A binder for this site on the MPN domain-containing protein from Chloroflexota had to reconcile two kinds of chemistry. Helices there mixed valine and leucine with polar side chains, while neighbouring loops presented rings and backbone groups. Covering the nonpolar surface risked burying polar atoms without hydrogen-bond partners.

Target sequence: MNQPPVSISREILEKIYRLARLGFPNEICGWLRGDSEKKIINEIRPAENVYNSNNHPVTLDRTSETAYVISSKDVLHMNAQMEEINPPLVIYHSHPNGKAYFSETDKVVATDPWNEGPSYPVQQLVVGIDSKIVQESRLYSWDDKEKEFIEVRYYEGGDF

Starting nanobody (VHH) sequence: QVQLVESGGGMVQPGGSLRLSCAASGFTYDQYDDSWVRRAPGKGPEWVSTIYGSDGTPSYADSVKGRFTISRDNAKNTLYLQMNSLKPEDTALYYCARVDRVNTFGFSVHWGQGTQVTVSS

Predicted structure:
């Protein structure tokens, strides 16, 4: 059994899509806050992606299509907000290759070192964008039975 | 296992200076982004400054630019915040925080217990 998907309105999705266009071809990232009891998103918190800057930690060669690094300033803000009434419920990022898959790298990183669950109690939204449009987005949630992230929602893209 | 301990807080008059320290122990990786965050009475957390592990580059909140300097002594595994030209608005509990990064998405956040800074005449 998996967690039900959090509710993300089309209005909020389209704001994320506009952010992804503005950042293209770089990956964008951030988080979505909301009502944890009702599982409804009500706020977008864009974050700085430091992967393509001199300020990011680099341990391996990477392709730009599968990598982002949330800045430490933003990680600290997200972490502090976990204790608030309107906590982070979703981490989002974009893929500039148009595909909203949750890569094997994404899965390994989002899972705690003991493989017991996600590093944070959040779902993962991936936005697929290319040079022409936002092709799609997909929401992933941790499944305790399967011990992995699974797709729980698909969203159509648009002319962004 | 891992620990961050702040020290150096206290009471000062406006215009004064303080130097905060944060001693780190128990960490096994050698690339960290270290930060200072403060919490004023009745307020939420406010990011103050970060020093990046990749190249030692500092970054500052606008409210403290030109007055505060973050630095790190890797041999002593100690983070510093030099605070000059202190204002009553700087009164807060100051925490150090360490973001431990192992790969693109892997991070853990560690917090100290905080040290009090009080600026009043």
């Amino acid at each position: 059994m998996n967690q039900p998907p959090v509710s993300i309105s089309r209005e909020i999705l389209e704001k994320i899509y506009r952010l992804a266009r503005l950042g293209f071809p770089n990956e964008i990232c951030g988080w979505l806050r909301g009502d944890s009891e009702k599982k409804i998103i009500n706020e977008i918190r864009p974050a700085e992606n430091v992967y393509n800057s001199n300020n990011h930690p680099v341990t391996l060669d990477r392709t730009s299509e599968t990598a982002y690094v949330i800045s430490s300033k933003d990680v600290l803000h997200m972490n502090a907000q976990m204790e608030e009434i309107n906590p982070p419920l979703v981490i989002y990022h974009s893929h500039p290759n148009g595909k909203a898959y949750f890569s094997e790298t994404d899965k390994v990183v989002a899972t705690d070192p003991w493989n017991e669950g996600p590093s944070y109690p959040v779902q993962q939204l991936v936005v697929g964008i290319d040079s022409k449009i936002v092709q799609e987005s997909r929401l992933y949630s941790w499944d305790d039975k399967e011990k992995e992230f699974i797709e729980v929602r698909y969203y159509e893209g648009g002319d962004f | 296992q891992v620990q961050l301990v702040e020290s150096g807080g206290g009471m000062v008059q406006p215009g004064g200076s303080l130097r905060l320290s944060c001693a780190a122990s128990g960490f096994t990786y050698d690339q960290y982004d270290d930060s200072w965050v403060r919490r004023a009475p009745g307020k939420g957390p406010e990011w103050v400054s970060t020093i990046y592990g990749s190249d030692g580059t500092p970054s500052y909140a606008d409210s403290v630019k030109g007055r505060f300097t973050i630095s790190r002594d890797n041999a002593k595994n100690t983070l510093y915040l030099q605070m000059n030209s202190l204002k009553p608005e700087d009164t807060a509990l100051y925490y150090c925080a360490r973001v431990d990064r192992v790969n693109t998405f892997g991070f853990s956040v560690h917090w100290g217990q905080g040290t009090q800074v009080t600026v009043s005449s």

All structures and binding outcomes here were predicted in silico, not measured. Numbering ran sequentially along each chain, not by an antibody scheme. Each variant was built on the best design so far, the incumbent, and its substitutions were kept only if it ranked higher.

## Variant 1

The binder bearing Phe105Asp + Val109Met was predicted to underperform the starting design. In CDR3, Phe105 had rested against target Tyr68, Asp106 and Val109, and binder Val109 against target Asn79. No reliable pose emerged, but a carboxylate near target Asp106 may have been repelled.

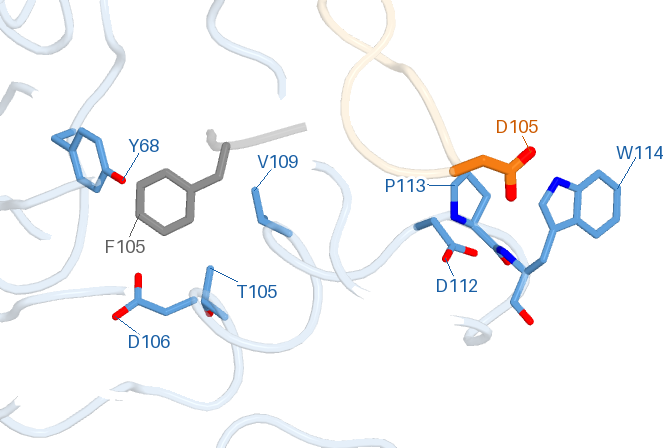
Phe105Asp overlaid on the earlier pose near target Tyr68, Asp106 and Val109, with the old side chain gray, the new one orange and target residues blue. These views use one predicted model apiece and draw its polar contacts as dashes; only those that persist from model to model count as bonds in the text.

## Variant 2

Predicted binding for Thr104Pro + Gly106Gln showed a gain over the incumbent. Thr104 had hydrogen-bonded to target Arg62 and touched target Tyr68, whereas proline only grazed the surface. Gln106, replacing a glycine without steady contacts, hydrogen-bonded to the backbone of target Val108 and Thr111 and lay against target Pro113. The pose shifted, and framework Arg39 gained a salt bridge to target Glu84. The amide plausibly helped, though neither substitution was isolated. Both were carried forward.

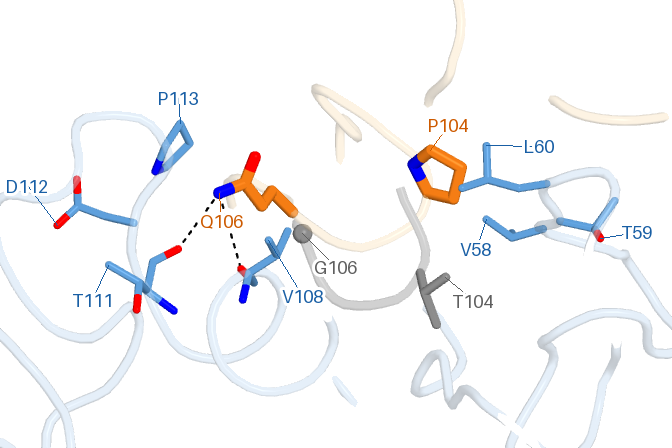
Thr104Pro + Gly106Gln with target Val58, Val108, Thr111 and Pro113.

## Variant 3

Val99Ser + Gln106Val versus the incumbent: far weaker in prediction. Binder Val99 had covered target Ser72 and Leu76. The complex could not be modelled confidently, but serine offered less nonpolar surface, and valine could not reproduce glutamine's side-chain hydrogen bonds.

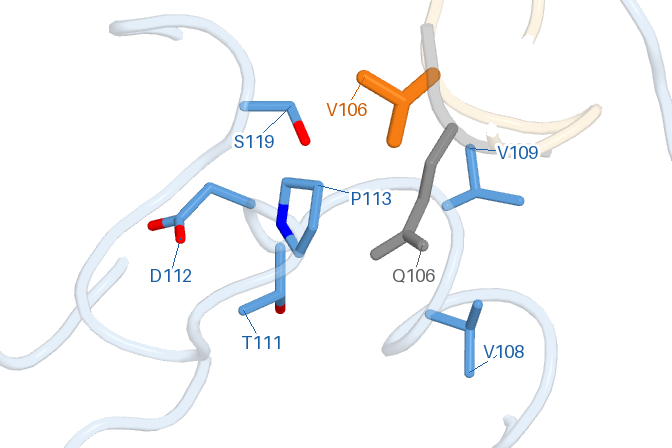
Gln106Val with target Val108, Thr111 and Pro113.

## Variant 4

Computationally, the binder carrying Thr57Gln + Phe105Val bound less favorably than the incumbent. CDR2 position 57 made no steady contact either way. Phe105 had spanned target Leu60, Val69, Thr105 and Val109, whereas the smaller valine met target Tyr68 and Val109. Binder Arg39 also lost its salt bridge.

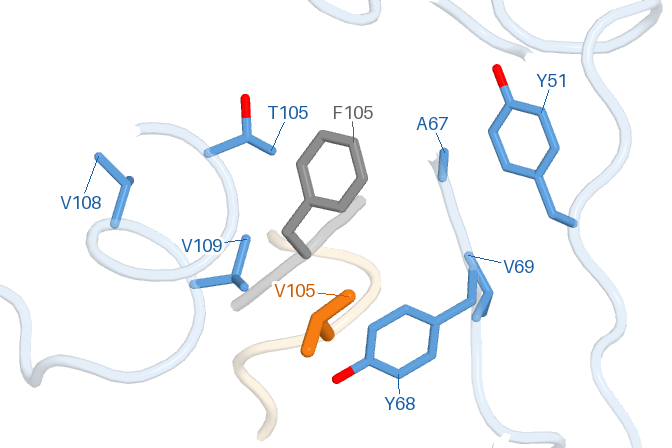
Phe105Val with target Tyr68, Val69 and Val109.

## Variant 5

Ala97Ile + Phe107Leu versus the incumbent in predicted binding: a large advantage to the incumbent. In CDR3, Ala97 had touched target Leu76, and Phe107 target Val75 and Tyr120. Without a dependable pose, crowding by isoleucine and loss of aromatic packing were both possible causes.

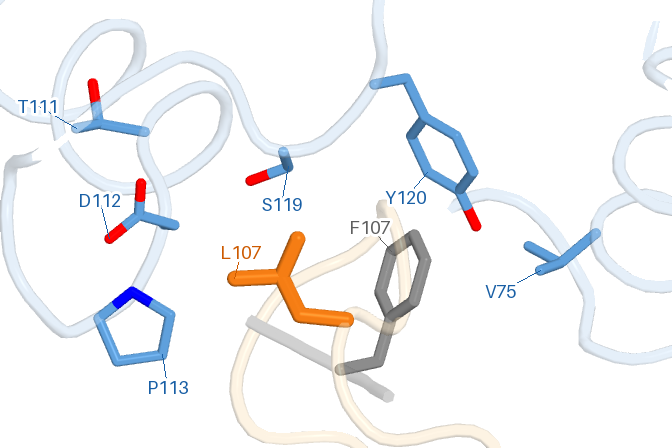
Phe107Leu with target Val75 and Tyr120.

## Variant 6

The binder bearing Tyr52Arg + Phe105Asn was predicted to perform like the incumbent. In CDR2, Arg52 hydrogen-bonded to the backbone of target Asn54, where tyrosine had made no lasting contact. Asn105 exchanged the ring's packing for contact with target Tyr68 and hydrogen bonds to the backbone of target Tyr68 and Ile70. Polar gains may have offset nonpolar losses. Neither substitution was kept.

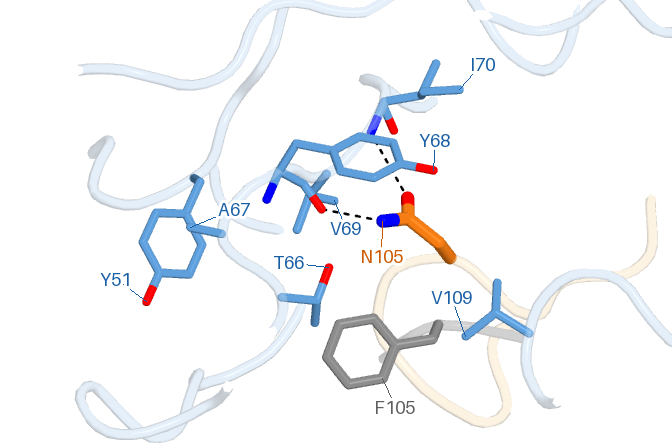
Phe105Asn with target Tyr68, Val69 and Ile70.

## Variant 7

For Arg101Thr + Pro104Trp, modelled binding showed a loss relative to the incumbent. CDR3 Arg101 had hydrogen-bonded to target Ser72 and the backbone of target Ile70. The variant's placement was uncertain, but threonine was probably too short for those bonds, and tryptophan may not have fitted proline's space.

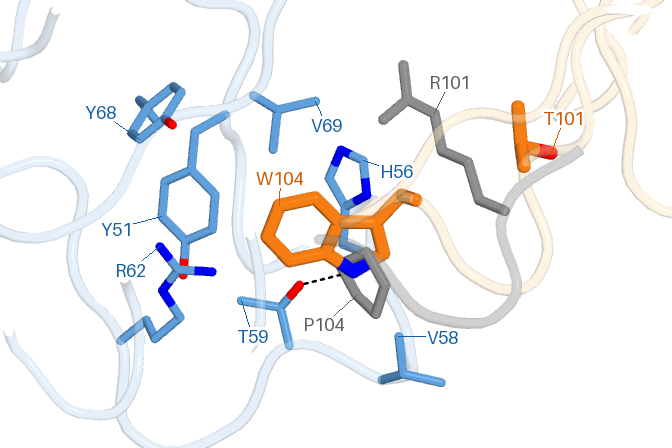
Arg101Thr + Pro104Trp with target His56, Val58 and Tyr68.

## Variant 8

Tyr52Arg + Phe105Val versus the incumbent: weaker, as computed. No trustworthy pose resulted. This sequence differed from variant 6 only at binder position 105, so asparagine outranked valine in this background, perhaps because its amide could bond to the target backbone.

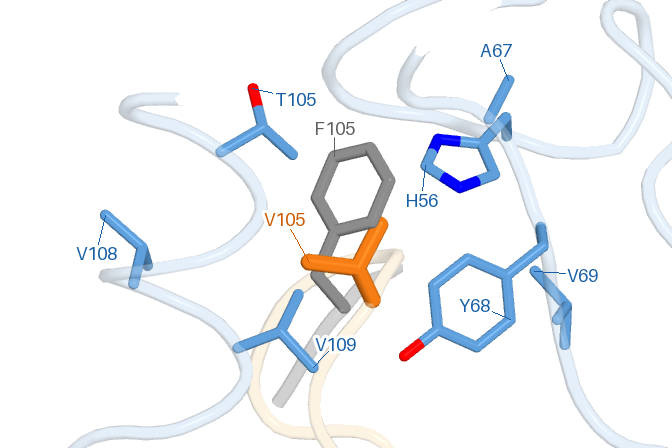
Phe105Val with target Ala67, Tyr68 and Val69.

## Variant 9

Computationally, the binder carrying Tyr52Glu + Pro104Ala bound unfavorably compared with the incumbent. Neither original residue had much target contact and the new pose was unresolved, so contacts did not explain the loss. Proline might have been restraining CDR3.

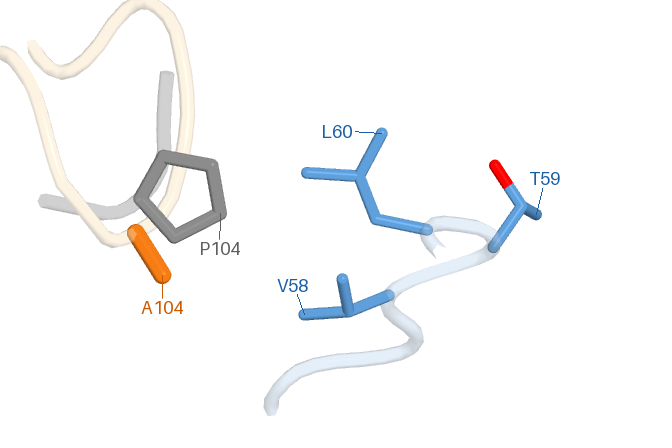
Pro104Ala with target Val58, Thr59 and Leu60.

## Variant 10

Tyr52Ile + Val99Ala versus the incumbent in modelled binding: advantage to the incumbent. No convincing complex was obtained. Binder Tyr52 had no steady contact to lose, while alanine, like serine earlier, probably covered target Leu76 less well than valine.

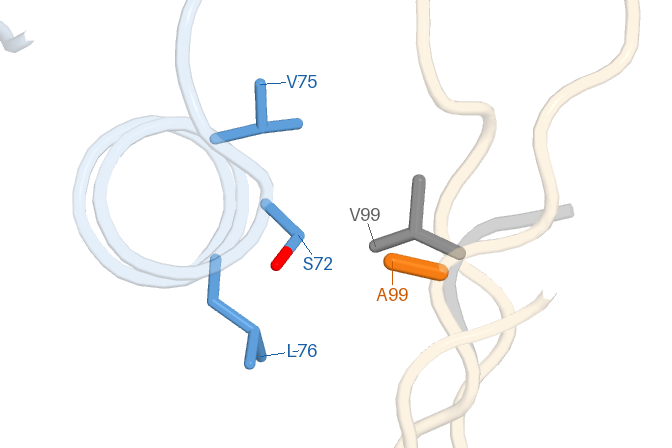
Val99Ala with target Ser72, Val75 and Leu76.

## Variant 11

The binder bearing Asp33Asn + Val102Asp underperformed the incumbent by a wide predicted margin. CDR1 Asp33 had hydrogen-bonded to target Ser72, and CDR3 Val102 had brushed target Pro113. The new geometry was uncertain, but a neutral amide could have weakened that bond, and a charge beside proline could have been costly to desolvate.

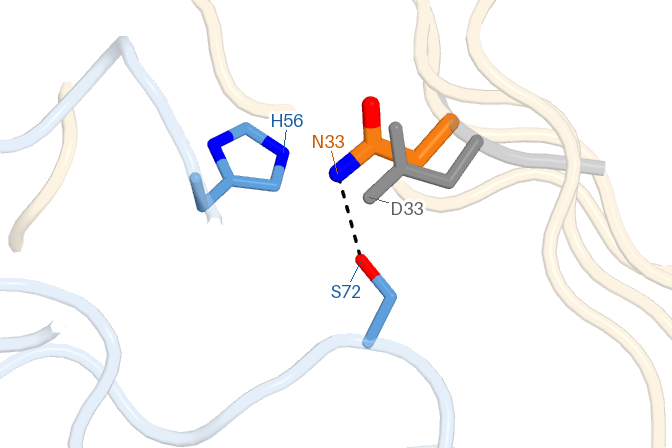
Asp33Asn with target His56 and Ser72.

## Variant 12

Computed binding for Ala97Leu + Phe105Met showed a large loss against the incumbent. The model found no reliable placement. Leucine, like isoleucine before it, may have crowded target Leu76, although replacing the binder's Phe105 ring with a flexible chain could also have contributed.

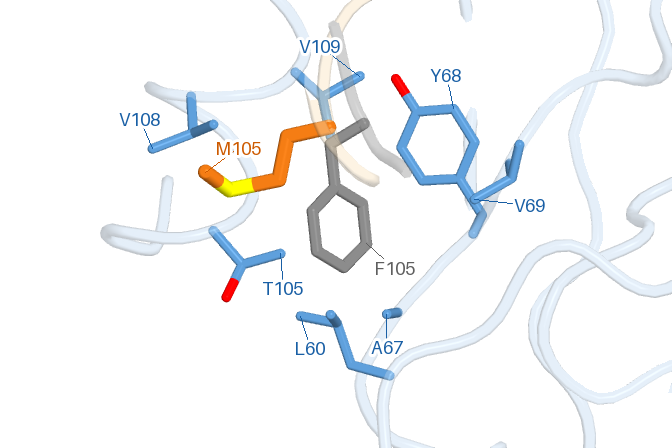
Phe105Met overlaid on the earlier pose near target Leu60, Val69 and Val109.

## Variant 13

Arg101Ser + Gln106Phe versus the incumbent: much weaker in prediction. Both original side chains had hydrogen-bonded to the target backbone. Serine presumably lacked the reach and phenylalanine the polar groups, though no secure pose was available to check this.

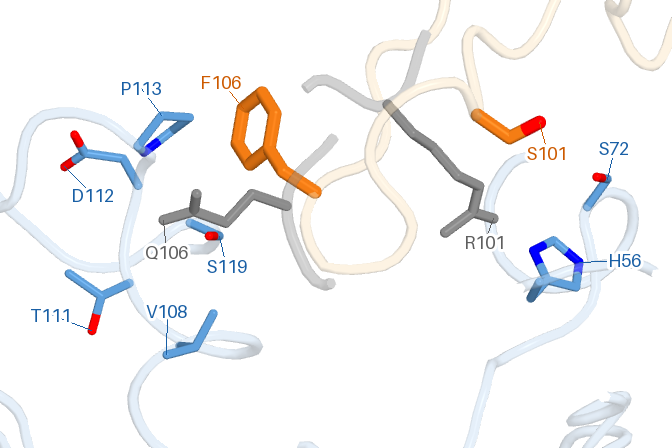
Arg101Ser + Gln106Phe with target Ser72, Val108 and Thr111.

## Variant 14

Computationally, the binder carrying Gln106Gly + Val109Ala bound less well than the incumbent. Ala109 still touched target Asn79, but glycine gave up glutamine's contacts. The pose shifted and binder Arg39 lost its salt bridge. New contacts, from Phe105 to target Val108 and from the Phe107 backbone to target Tyr120, apparently did not compensate.

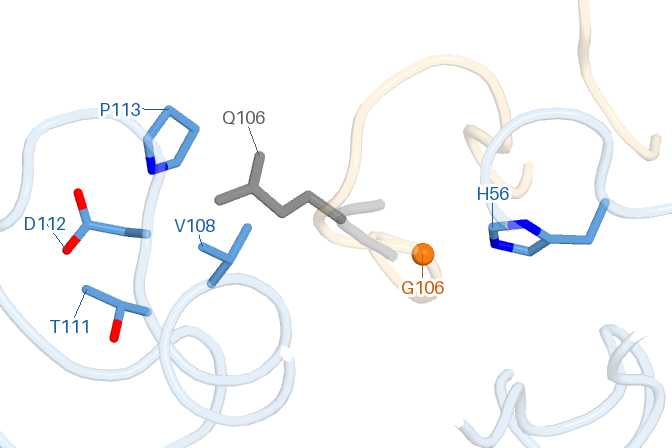
Gln106Gly with target Val108, Thr111 and Pro113.

## Variant 15

Ser54Lys + Phe105Ile versus the incumbent in predicted binding: a tie. CDR2 position 54 had no steady contact before or after. In a shifted pose, Ile105 settled against target Thr66, Tyr68 and Val109. Added packing elsewhere, on target Asn55, Val75 and Met78, may have balanced the loss of binder Arg39's salt bridge. The incumbent stayed.

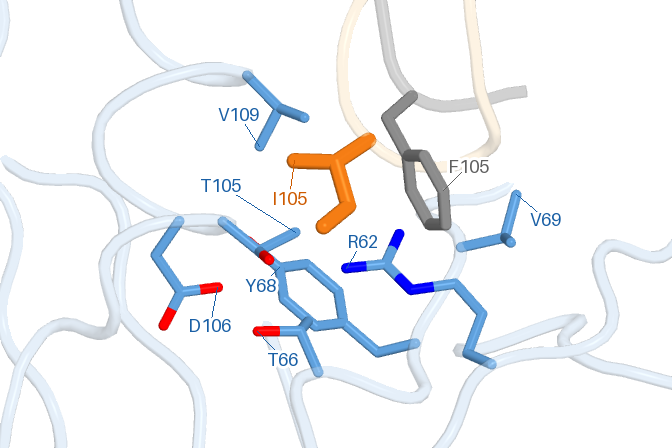
Phe105Ile with target Thr66, Tyr68 and Val109.

## Variant 16

The binder bearing Ser35Glu + Ala97Ser was predicted to fall far below the incumbent. CDR1 Ser35 had skimmed target Leu76, on which Ala97 also rested. No pose was dependable, but added charge and polarity probably suited that leucine poorly.

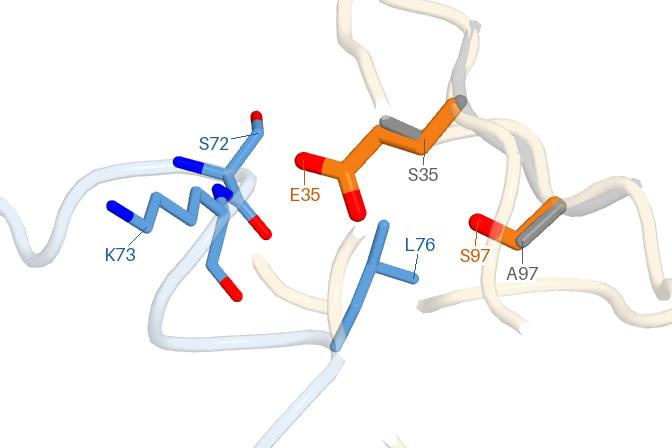
Ser35Glu + Ala97Ser overlaid on the earlier pose near target Ser72, Lys73 and Leu76.

## Variant 17

For Arg101Tyr + Val102Tyr, predicted binding showed a gain over the incumbent. Tyr101 traded arginine's hydrogen bonds for packing along target His56, Pro57 and Val58. Tyr102 lay against target Pro113 and Trp114, where valine had made only glancing contact. Binder Gln31, Asp33 and Tyr52 also gained contacts with target Val58, Pro57 and Asn55, respectively. Broad aromatic faces plausibly suited these proline-containing loops. The pair was carried forward.

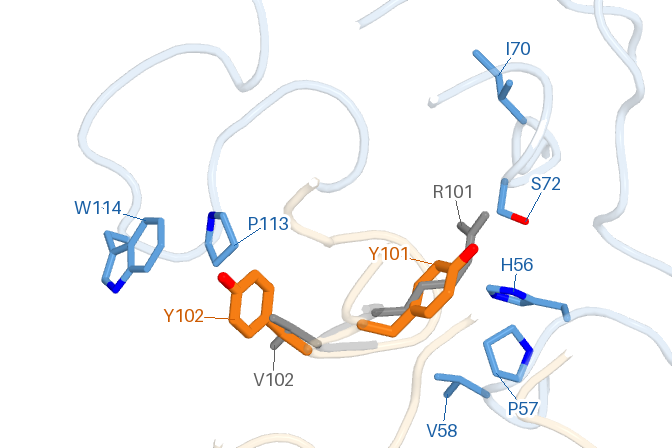
Arg101Tyr + Val102Tyr with target His56, Pro57, Val58, Pro113 and Trp114.

## Variant 18

Tyr52Arg + Pro104Thr versus the incumbent: stronger, as modelled. Where tyrosine had touched target Asn55, Arg52 hydrogen-bonded to the backbone of target Asn54 and Asn55 and extended along target His56 and Pro57. Thr104 kept proline's backbone hydrogen bond to target His56, while its packing moved from target Val58 and Leu60 to target Tyr51. These changes apparently outweighed the loss of binder Ser54's bonds to the same asparagines and Gln106's bond to target Thr111. Both substitutions were kept.

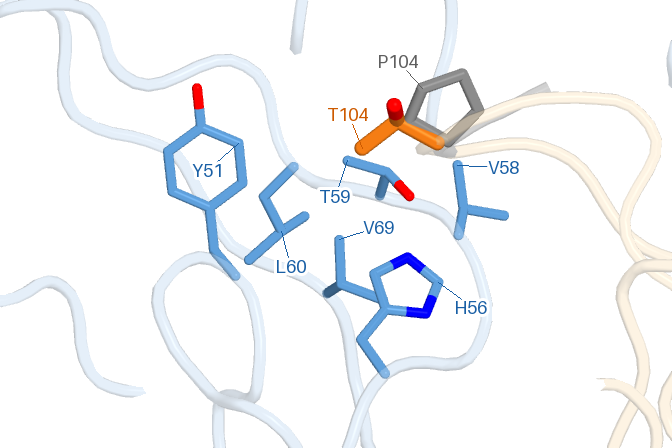
Pro104Thr with target Tyr51, His56 and Val58.

## The design and its site

Variant 18 was the overall best, ranking far above the start in predicted binding, with a moderately confident interface. It carried Tyr52Arg + Arg101Tyr + Val102Tyr + Gly106Gln, position 104 having returned to threonine.

Final sequence: QVQLVESGGGMVQPGGSLRLSCAASGFTYDQYDDSWVRRAPGKGPEWVSTIRGSDGTPSYADSVKGRFTISRDNAKNTLYLQMNSLKPEDTALYYCARVDYYNTFQFSVHWGQGTQVTVSS

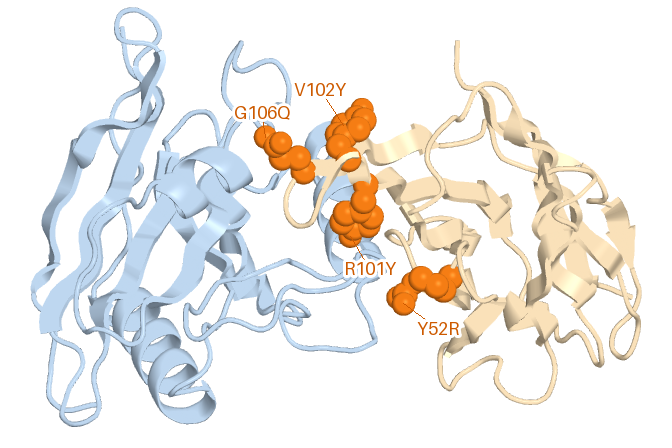
The final complex, with the target pale blue, the binder pale orange and side chains differing from the start as orange spheres.

Because substitutions came in pairs, preferences at single positions remained largely inferences. Around target Leu76, the predictions favored compact nonpolar residues, binder Ala97 and Val99. Binder Asp33 held target Ser72, Phe107 covered target Val75, and framework Arg39, Pro45, Trp47 and Trp111 extended the interface along and beyond that helix.

Toward the loops, they favored aromatic rings at binder positions 101 and 102, with long hydrogen-bond donors, Arg52 and Gln106, reaching target backbone. Arg52 accompanied a gain only alongside both tyrosines and Thr104. Binder position 105 retained phenylalanine, although variants with asparagine or isoleucine tied.

The predictions disfavored variants that put bulk or polarity at binder position 97, shrank Val99, removed the Gln106 amide, placed valine at 105, or introduced acidic side chains at 35, 52, 102 or 105.